The target is the flagellar protein FliT from Burkholderiaceae.

Target sequence: MSQEALARAYELSRTIVAALEAGDWQIAADVSKERAPLLMSLDAGQSEENLAMIREIQAMNAVIIEKAREARDMCSSRFSEARRGIEAARLYRKTQRLR

Starting minibinder sequence: MKEVIKVQEEFKKELKYTVENERGDPKFKDILILLYILYTSKLDQIVLDLLDGGIDDKEALDLIEKVRQLVYDSVEEAYNS

Backbone model:
Amino acid sequence: MSQEALARAYELSRTIVAALEAGDWQIAADVSKERAPLLMSLDAGQSEENLAMIREIQAMNAVIIEKAREARDMCSSRFSEARRGIEAARLYRKTQRLR
Amino acid sequence: MKEVIKVQEEFKKELKYTVENERGDPKFKDILILLYILYTSKLDQIVLDLLDGGIDDKEALDLIEKVRQLVYDSVEEAYNS
Repeated sequence: MSQEALARAYELSRTIVAALEAGDWQIAADVSKERAPLLMSLDAGQSEENLAMIREIQAMNAVIIEKAREARDMCSSRFSEARRGIEAARLYRKTQRLR
Repeated sequence: MKEVIKVQEEFKKELKYTVENERGDPKFKDILILLYILYTSKLDQIVLDLLDGGIDDKEALDLIEKVRQLVYDSVEEAYNS
């Protein structure tokens, strides 16, 4: 049961990465909605085999976070360039949150 | 573990509702969709770290609250841009 949920979550993780690379934000979000309950269905005390799969999913999830952040920053940068004052205020807030 | 999952479910539901009910500039909608992906993935990371034994329930709840604050700040910034 846990192994089947993990295998599906692994496949969905690859799909999310591919969608982000293709610029298909809505698809990436839809697949993320499908993946989440699979992860939340798991219990502590996983076997070593399942822990290895969890670590693979953790690695892909780090990629998902980075790609989503990069895409968001790209969209915000184009928008902020049209609105110069907003760009300056955003940079100020960013530096205060890096504590 | 059960409390962490409950809080995560409630928070992800709030995020989904916010994104799905946005009506506006298509580019702004893209930013909100990407924020959804970003922050649901950060929440998923907390669940994965809990399953891996890297953090305990108290640490997970503290991290969820930090993500919640980041979401509020990011959404506020997006709307006030």

Every structure and binding outcome here is computed, and none has been measured.

Q: The template, meaning the best design so far, begins as the starting minibinder. Its Q45 hydrogen-bonds to FliT's N61, while its T40 grazes FliT's S32 and its S81 grazes FliT's F79, R83 and I86. Is the T40S+Q45N+S81A mutant a gain, a loss or neutral for predicted binding?

A: Neutral, so the template stays. The shorter N45 keeps the hydrogen bond and rests against FliT's Q58, and the other two positions remain marginal. These conservative swaps seem to preserve what matters.

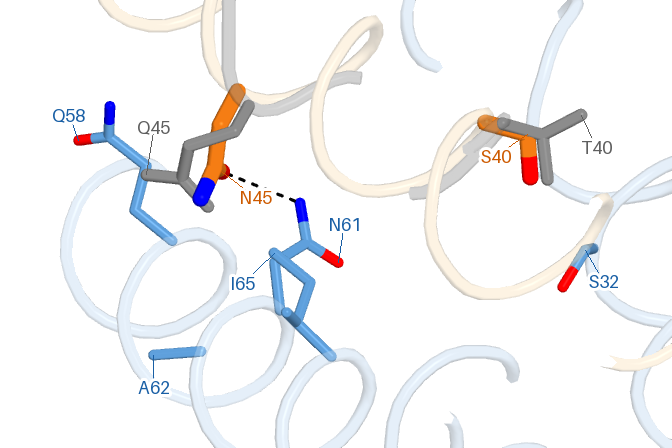
Q45N and T40S are shown near FliT's S32, Q58 and N61, with old side chains gray, new ones orange and target residues blue. Only one of the repeated predictions is pictured each time, with dashes for its possible hydrogen bonds; a bond that most other predictions lack is treated as absent in the text.

Q: Can the Q45R mutant, which replaces that same hydrogen-bond partner of FliT's N61 on binder helix 2, out-bind the template in the model?

A: No, it ties. R45 gives up the hydrogen bond and lies against FliT's I65. Either the bond is dispensable or the new packing makes up for it.

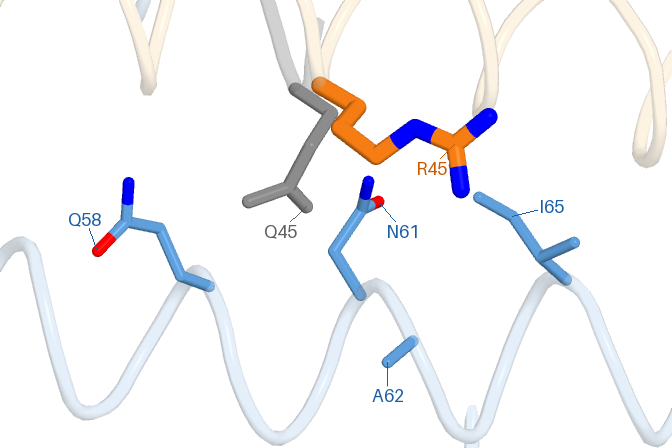
Q45R is shown with FliT's Q58, N61 and I65.

Q: Binder E20 on helix 1 forms a salt bridge with FliT's K33. Binder S41 on helix 2 has a backbone hydrogen bond to FliT's N61 and touches I65, while binder E77 on helix 3 has no lasting contact. Does E20W+S41T+E77Q outperform the template?

A: No, they are predicted to perform alike. W20 lies across FliT's A29, D30 and K33, and T41 meets FliT's N61, I64 and I65. Added packing may offset the two lost polar links.

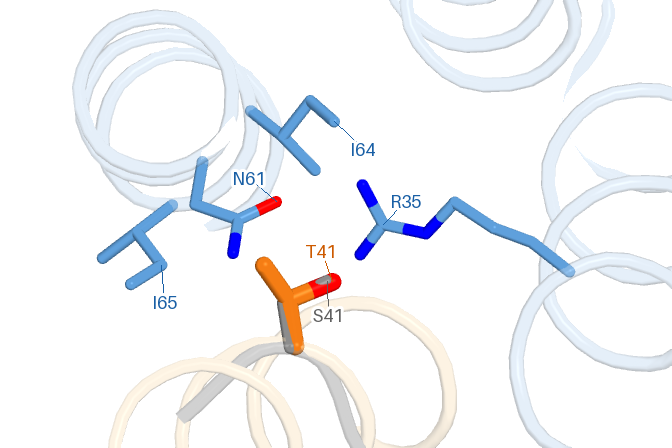
S41T is shown with FliT's N61, I64 and I65.

Q: On binder helix 2, I31 touches FliT's C75, L34 sits against FliT's W25, A71 and R72, and Q45 bonds to FliT's N61. Label I31V+L34D+Q45N as gain, loss or neutral.

A: A predicted loss, and the swaps are dropped. V31 and N45 keep the old partners, but D34 loses FliT's W25, as does binder D30. A short, charged side chain is a poor substitute for leucine beside an aromatic ring, so L34D is the likeliest cause, though it is not tested alone.

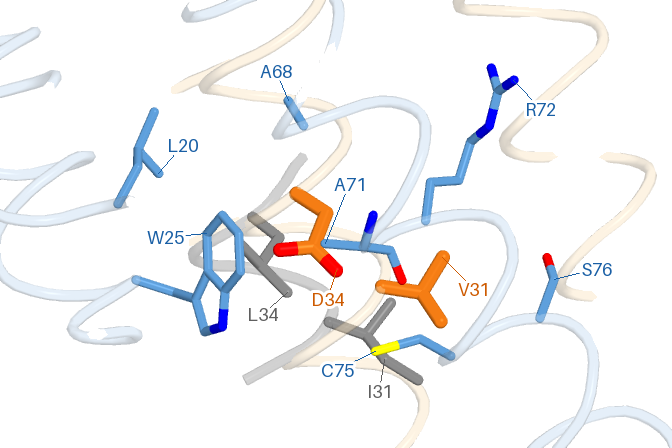
L34D and I31V are shown with FliT's W25, A71, R72 and C75.

Q: Binder E9 on helix 1 leans on FliT's M40. Can E9Q out-bind the template?

A: No, the prediction is a tie. Q9 still touches M40, which suggests that this contact does not need a negative charge.

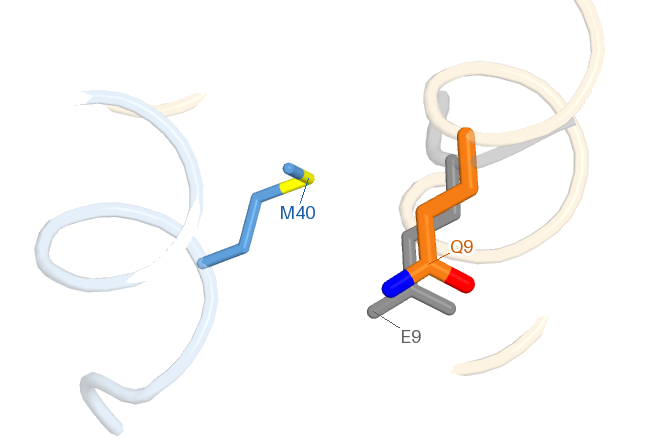
E9Q is shown beside FliT's M40.

Q: Along binder helix 2, S41 contacts FliT's N61 and I65, L51 meets FliT's L42, D43 and I54, and D52 brushes FliT's L51 and Q58. Does S41Y+L51V+D52W outperform the template?

A: No, their modelled binding is alike. Y41 reaches FliT's I16, R35 and I64 and hydrogen-bonds to S32, and W52 covers FliT's L51 and R55. The smaller V51 keeps only FliT's L42. Gains and losses may cancel, and a wider footprint need not mean a better design.

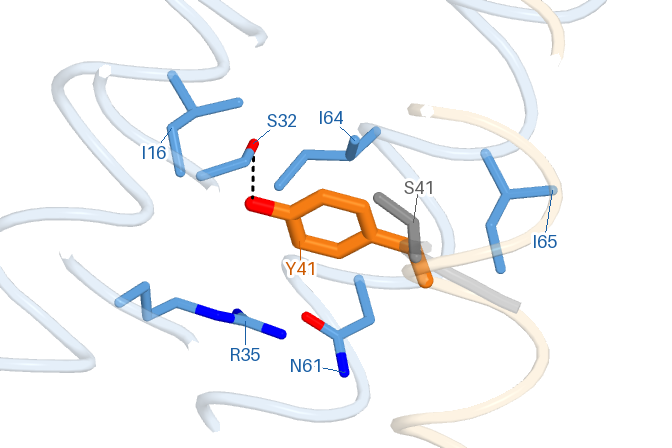
S41Y is shown with FliT's I16, S32, R35, N61, I64 and I65.

Q: Binder L35 on helix 2 rests against FliT's R72. Is L35N a gain, a loss or neutral?

A: Neutral in the model. N35 stays against R72 and adds a hydrogen bond to it. Arginine has both a nonpolar stem and a polar tip, which may be why either neighbour serves.

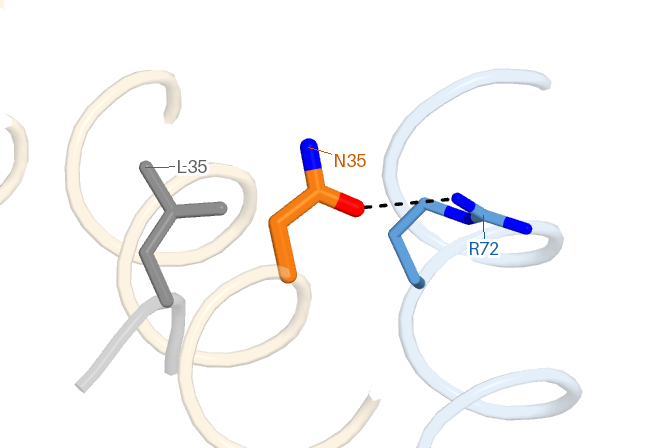
L35N is shown beside FliT's R72.

Q: Binder I37 on helix 2 nestles among FliT's A28, A29 and A68. Can I37K out-bind the template?

A: No, it is predicted to fall far short and is discarded. The model cannot place this mutant reliably, so its contacts are unknown. Alanines offer nothing to balance a charge, and burying lysine among them is probably very costly.

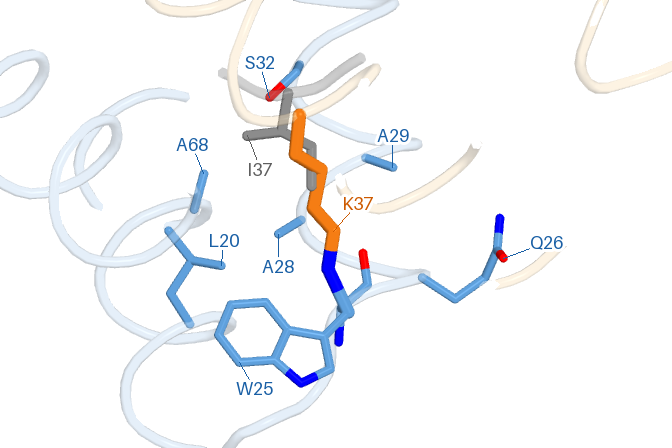
I37K is shown with FliT's A28, A29 and A68.

Q: Binder K42 on helix 2 lies against FliT's I65. Does K42M outperform the template?

A: No, they are expected to bind alike. M42 keeps the contact, presumably because methionine can stand in for the nonpolar part of lysine.

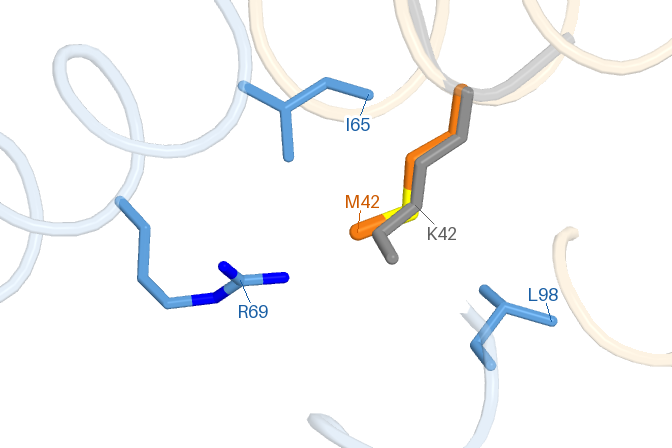
K42M is shown with FliT's I65, R69 and L98.

Q: Binder L51, near the end of helix 2, touches FliT's L42, D43 and I54. Label L51H as gain, loss or neutral.

A: Neutral for predicted binding. Of those partners H51 retains only L42, as valine did, so the full reach of leucine appears unnecessary here.

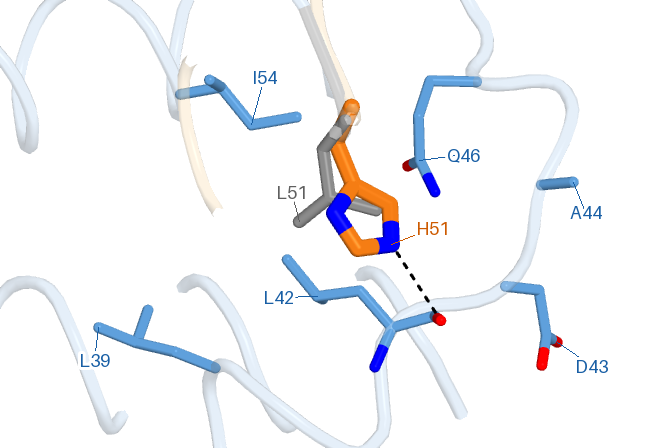
Binder L51H is shown with FliT's L42, D43 and I54.

Q: Binder L38 on helix 2 contacts FliT's I65 and R69. Can L38M out-bind the template?

A: No, the computed result is a tie. M38 keeps R69 and lets go of I65. Another nonpolar side chain of similar size seems to be enough.

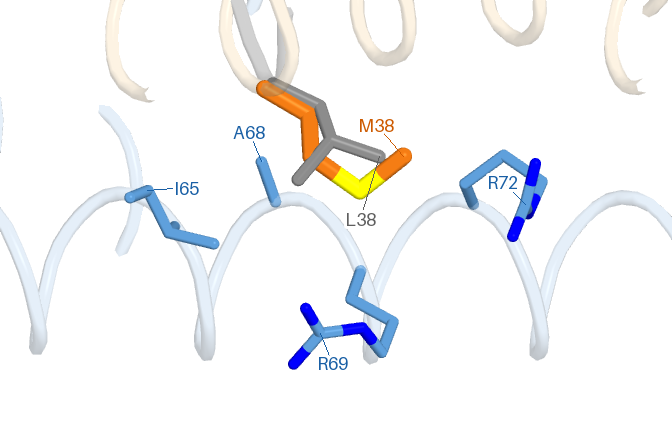
L38M is shown with FliT's I65, A68 and R69.

Q: Binder D30, early in helix 2, rests on FliT's W25. Does D30W outperform the template?

A: No, they perform alike in the prediction. W30 touches both W25 and Q26 of FliT, but binder I33 loses Q26. The large ring may mostly redistribute the packing.

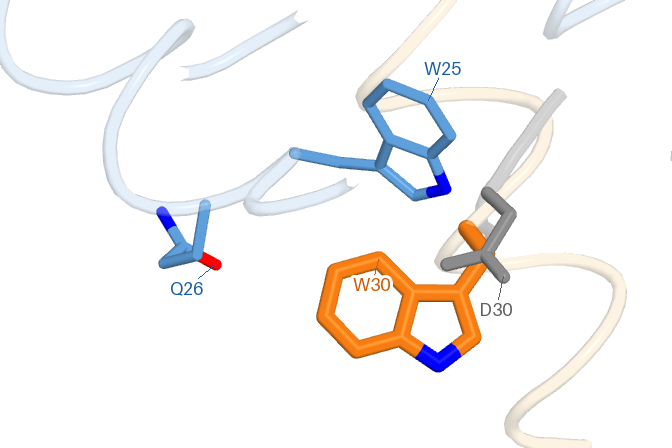
Binder D30W is shown with FliT's W25 and Q26.

Q: Binder E76 on helix 3 only skims FliT's R93. Is E76D a gain, a loss or neutral?

A: Neutral, as modelled. The shorter D76 has no persistent target contact, so that faint touch probably contributes little.

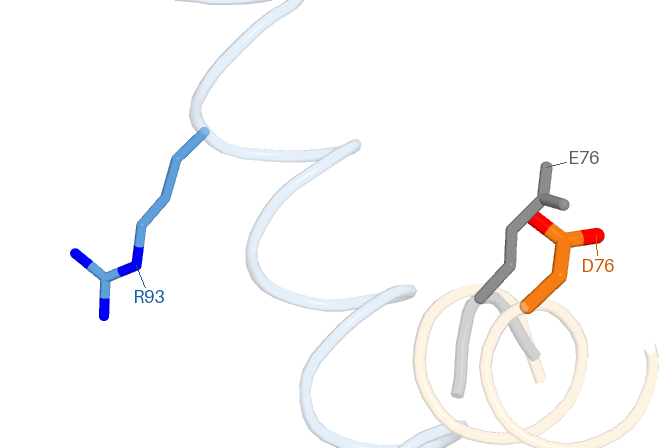
E76D is shown with FliT's R93.

Q: Binder I5 and E9 on helix 1 both touch FliT's M40, and binder D49 on helix 2 hydrogen-bonds to FliT's Q58. Can I5L+E9Y+D49L out-bind the template?

A: No, it is predicted to tie. L5 keeps M40, Y9 has no stable partner, and L49 merely brushes Q58. The lost interactions may be minor, or offset as binder I31 and D52 pick up FliT's S76 and R55, respectively.

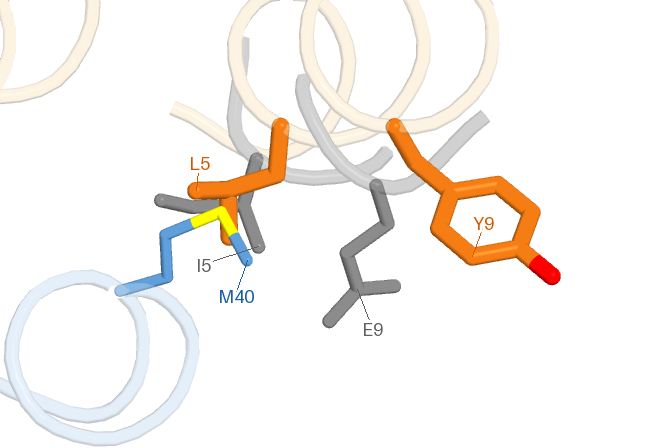
I5L and E9Y are shown with FliT's M40.

Q: Binder T18 on helix 1 makes no lasting contact with FliT. Does T18I outperform the template?

A: No, their predicted binding is alike. I18 also stays off the target, and the unchanged contacts elsewhere fit that result.

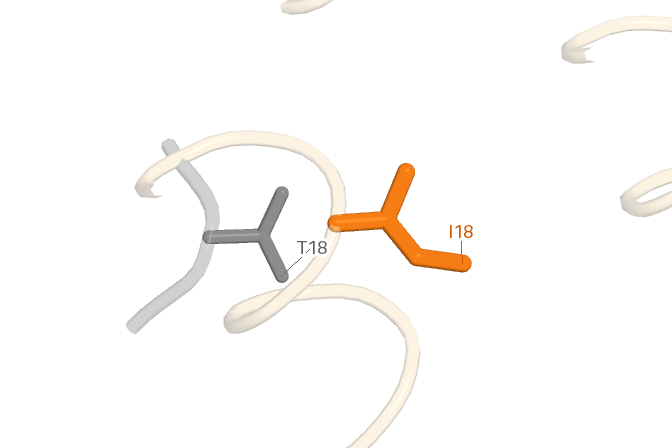
T18I is shown, with no FliT residue close enough to draw.

Q: Binder Y17 on helix 1 also makes no lasting contact with FliT. Label Y17D as gain, loss or neutral.

A: A predicted gain, and this mutant becomes the template. D17 has no steady partner either, although binder K12 now touches FliT's M40 and binder L48 touches FliT's L39. These contacts do not clearly explain the gain, which may come indirectly from charge or helix positioning.

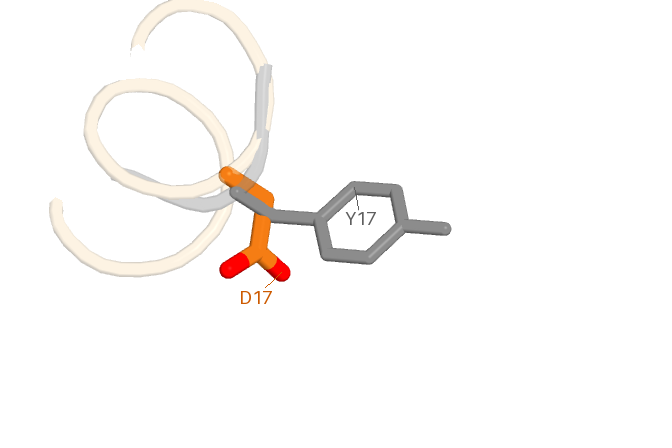
Y17D is shown, with no FliT residue close enough to draw.

Q: Binder E22 on helix 1 has no regular target partner. Can E22M, added to Y17D, out-bind the template?

A: No, it falls far short in the model, so E22 stays. M22 finds no regular partner, while binder E20 loses its salt bridge to FliT's K33 and binder K12 loses FliT's M40. An earlier mutant shed that bridge and tied, so the contacts hardly account for so large a drop. Removing the charge may unsettle how helix 1 sits.

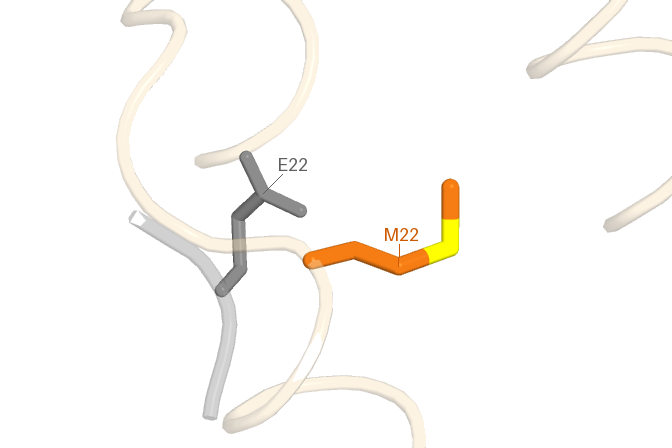
E22M is shown, with no FliT residue close enough to draw.

Q: Binder E10 and E14 on helix 1 lack steady target contacts, and binder Q45 hydrogen-bonds to FliT's N61. Does E10D+E14D+Q45R outperform the Y17D template?

A: Yes, it is predicted to outperform, and all three swaps are kept. D14 forms a salt bridge with FliT's R72, R45 lies on FliT's I65, and D10 stays off the target. Binder E22 gains a hydrogen bond to FliT's S76, while the early part of helix 1 loses contacts with FliT's M40 and A36. Since Q45R alone tied on the starting design, the new bridge is a plausible cause, but no mutant isolates E14D.

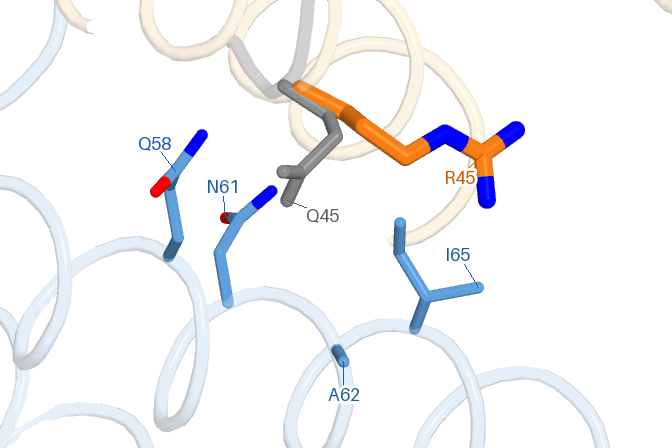
Q45R is shown near FliT's Q58, N61, A62 and I65.

The best design overall is E10D+E14D+Y17D+Q45R. It is predicted to bind far better than the start, and its interface is modelled with confidence.

Final sequence: MKEVIKVQEDFKKDLKDTVENERGDPKFKDILILLYILYTSKLDRIVLDLLDGGIDDKEALDLIEKVRQLVYDSVEEAYNS

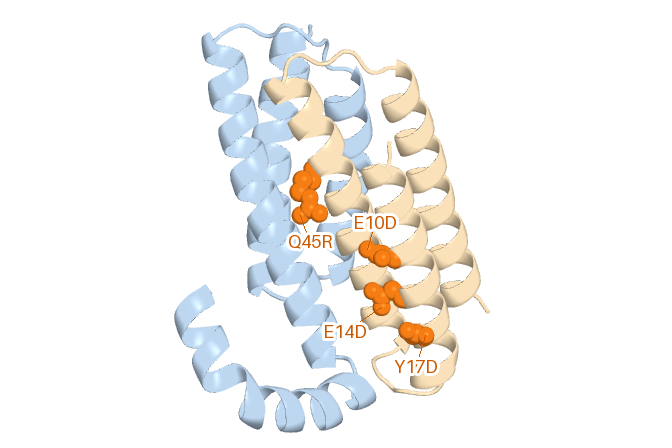
The final complex is shown with FliT pale blue, the binder pale orange and the side chains of E10D+E14D+Y17D+Q45R as orange spheres.

The predictions favor a binder whose helix 2 lays nonpolar side chains along FliT. The clearest case is I37 among FliT's A28, A29 and A68, followed by L34 against FliT's W25, A71 and R72. Around them, binder I31, I33, L38, V47 and L48 extend the packing, and binder D44 and D52 form salt bridges with FliT's R35 and R55, though several of these positions are untested.

On helix 1, the predictions favor acidic side chains: D14 facing FliT's R72, E22 near FliT's S76, and D17 despite its lack of direct contact. Binder positions 30, 35, 38, 42, 45 and 51 each accept a single swap with little predicted effect, and extra aromatic bulk brings no evident benefit. The changes to avoid are lysine at binder position 37, probably aspartate at 34, and methionine in place of E22.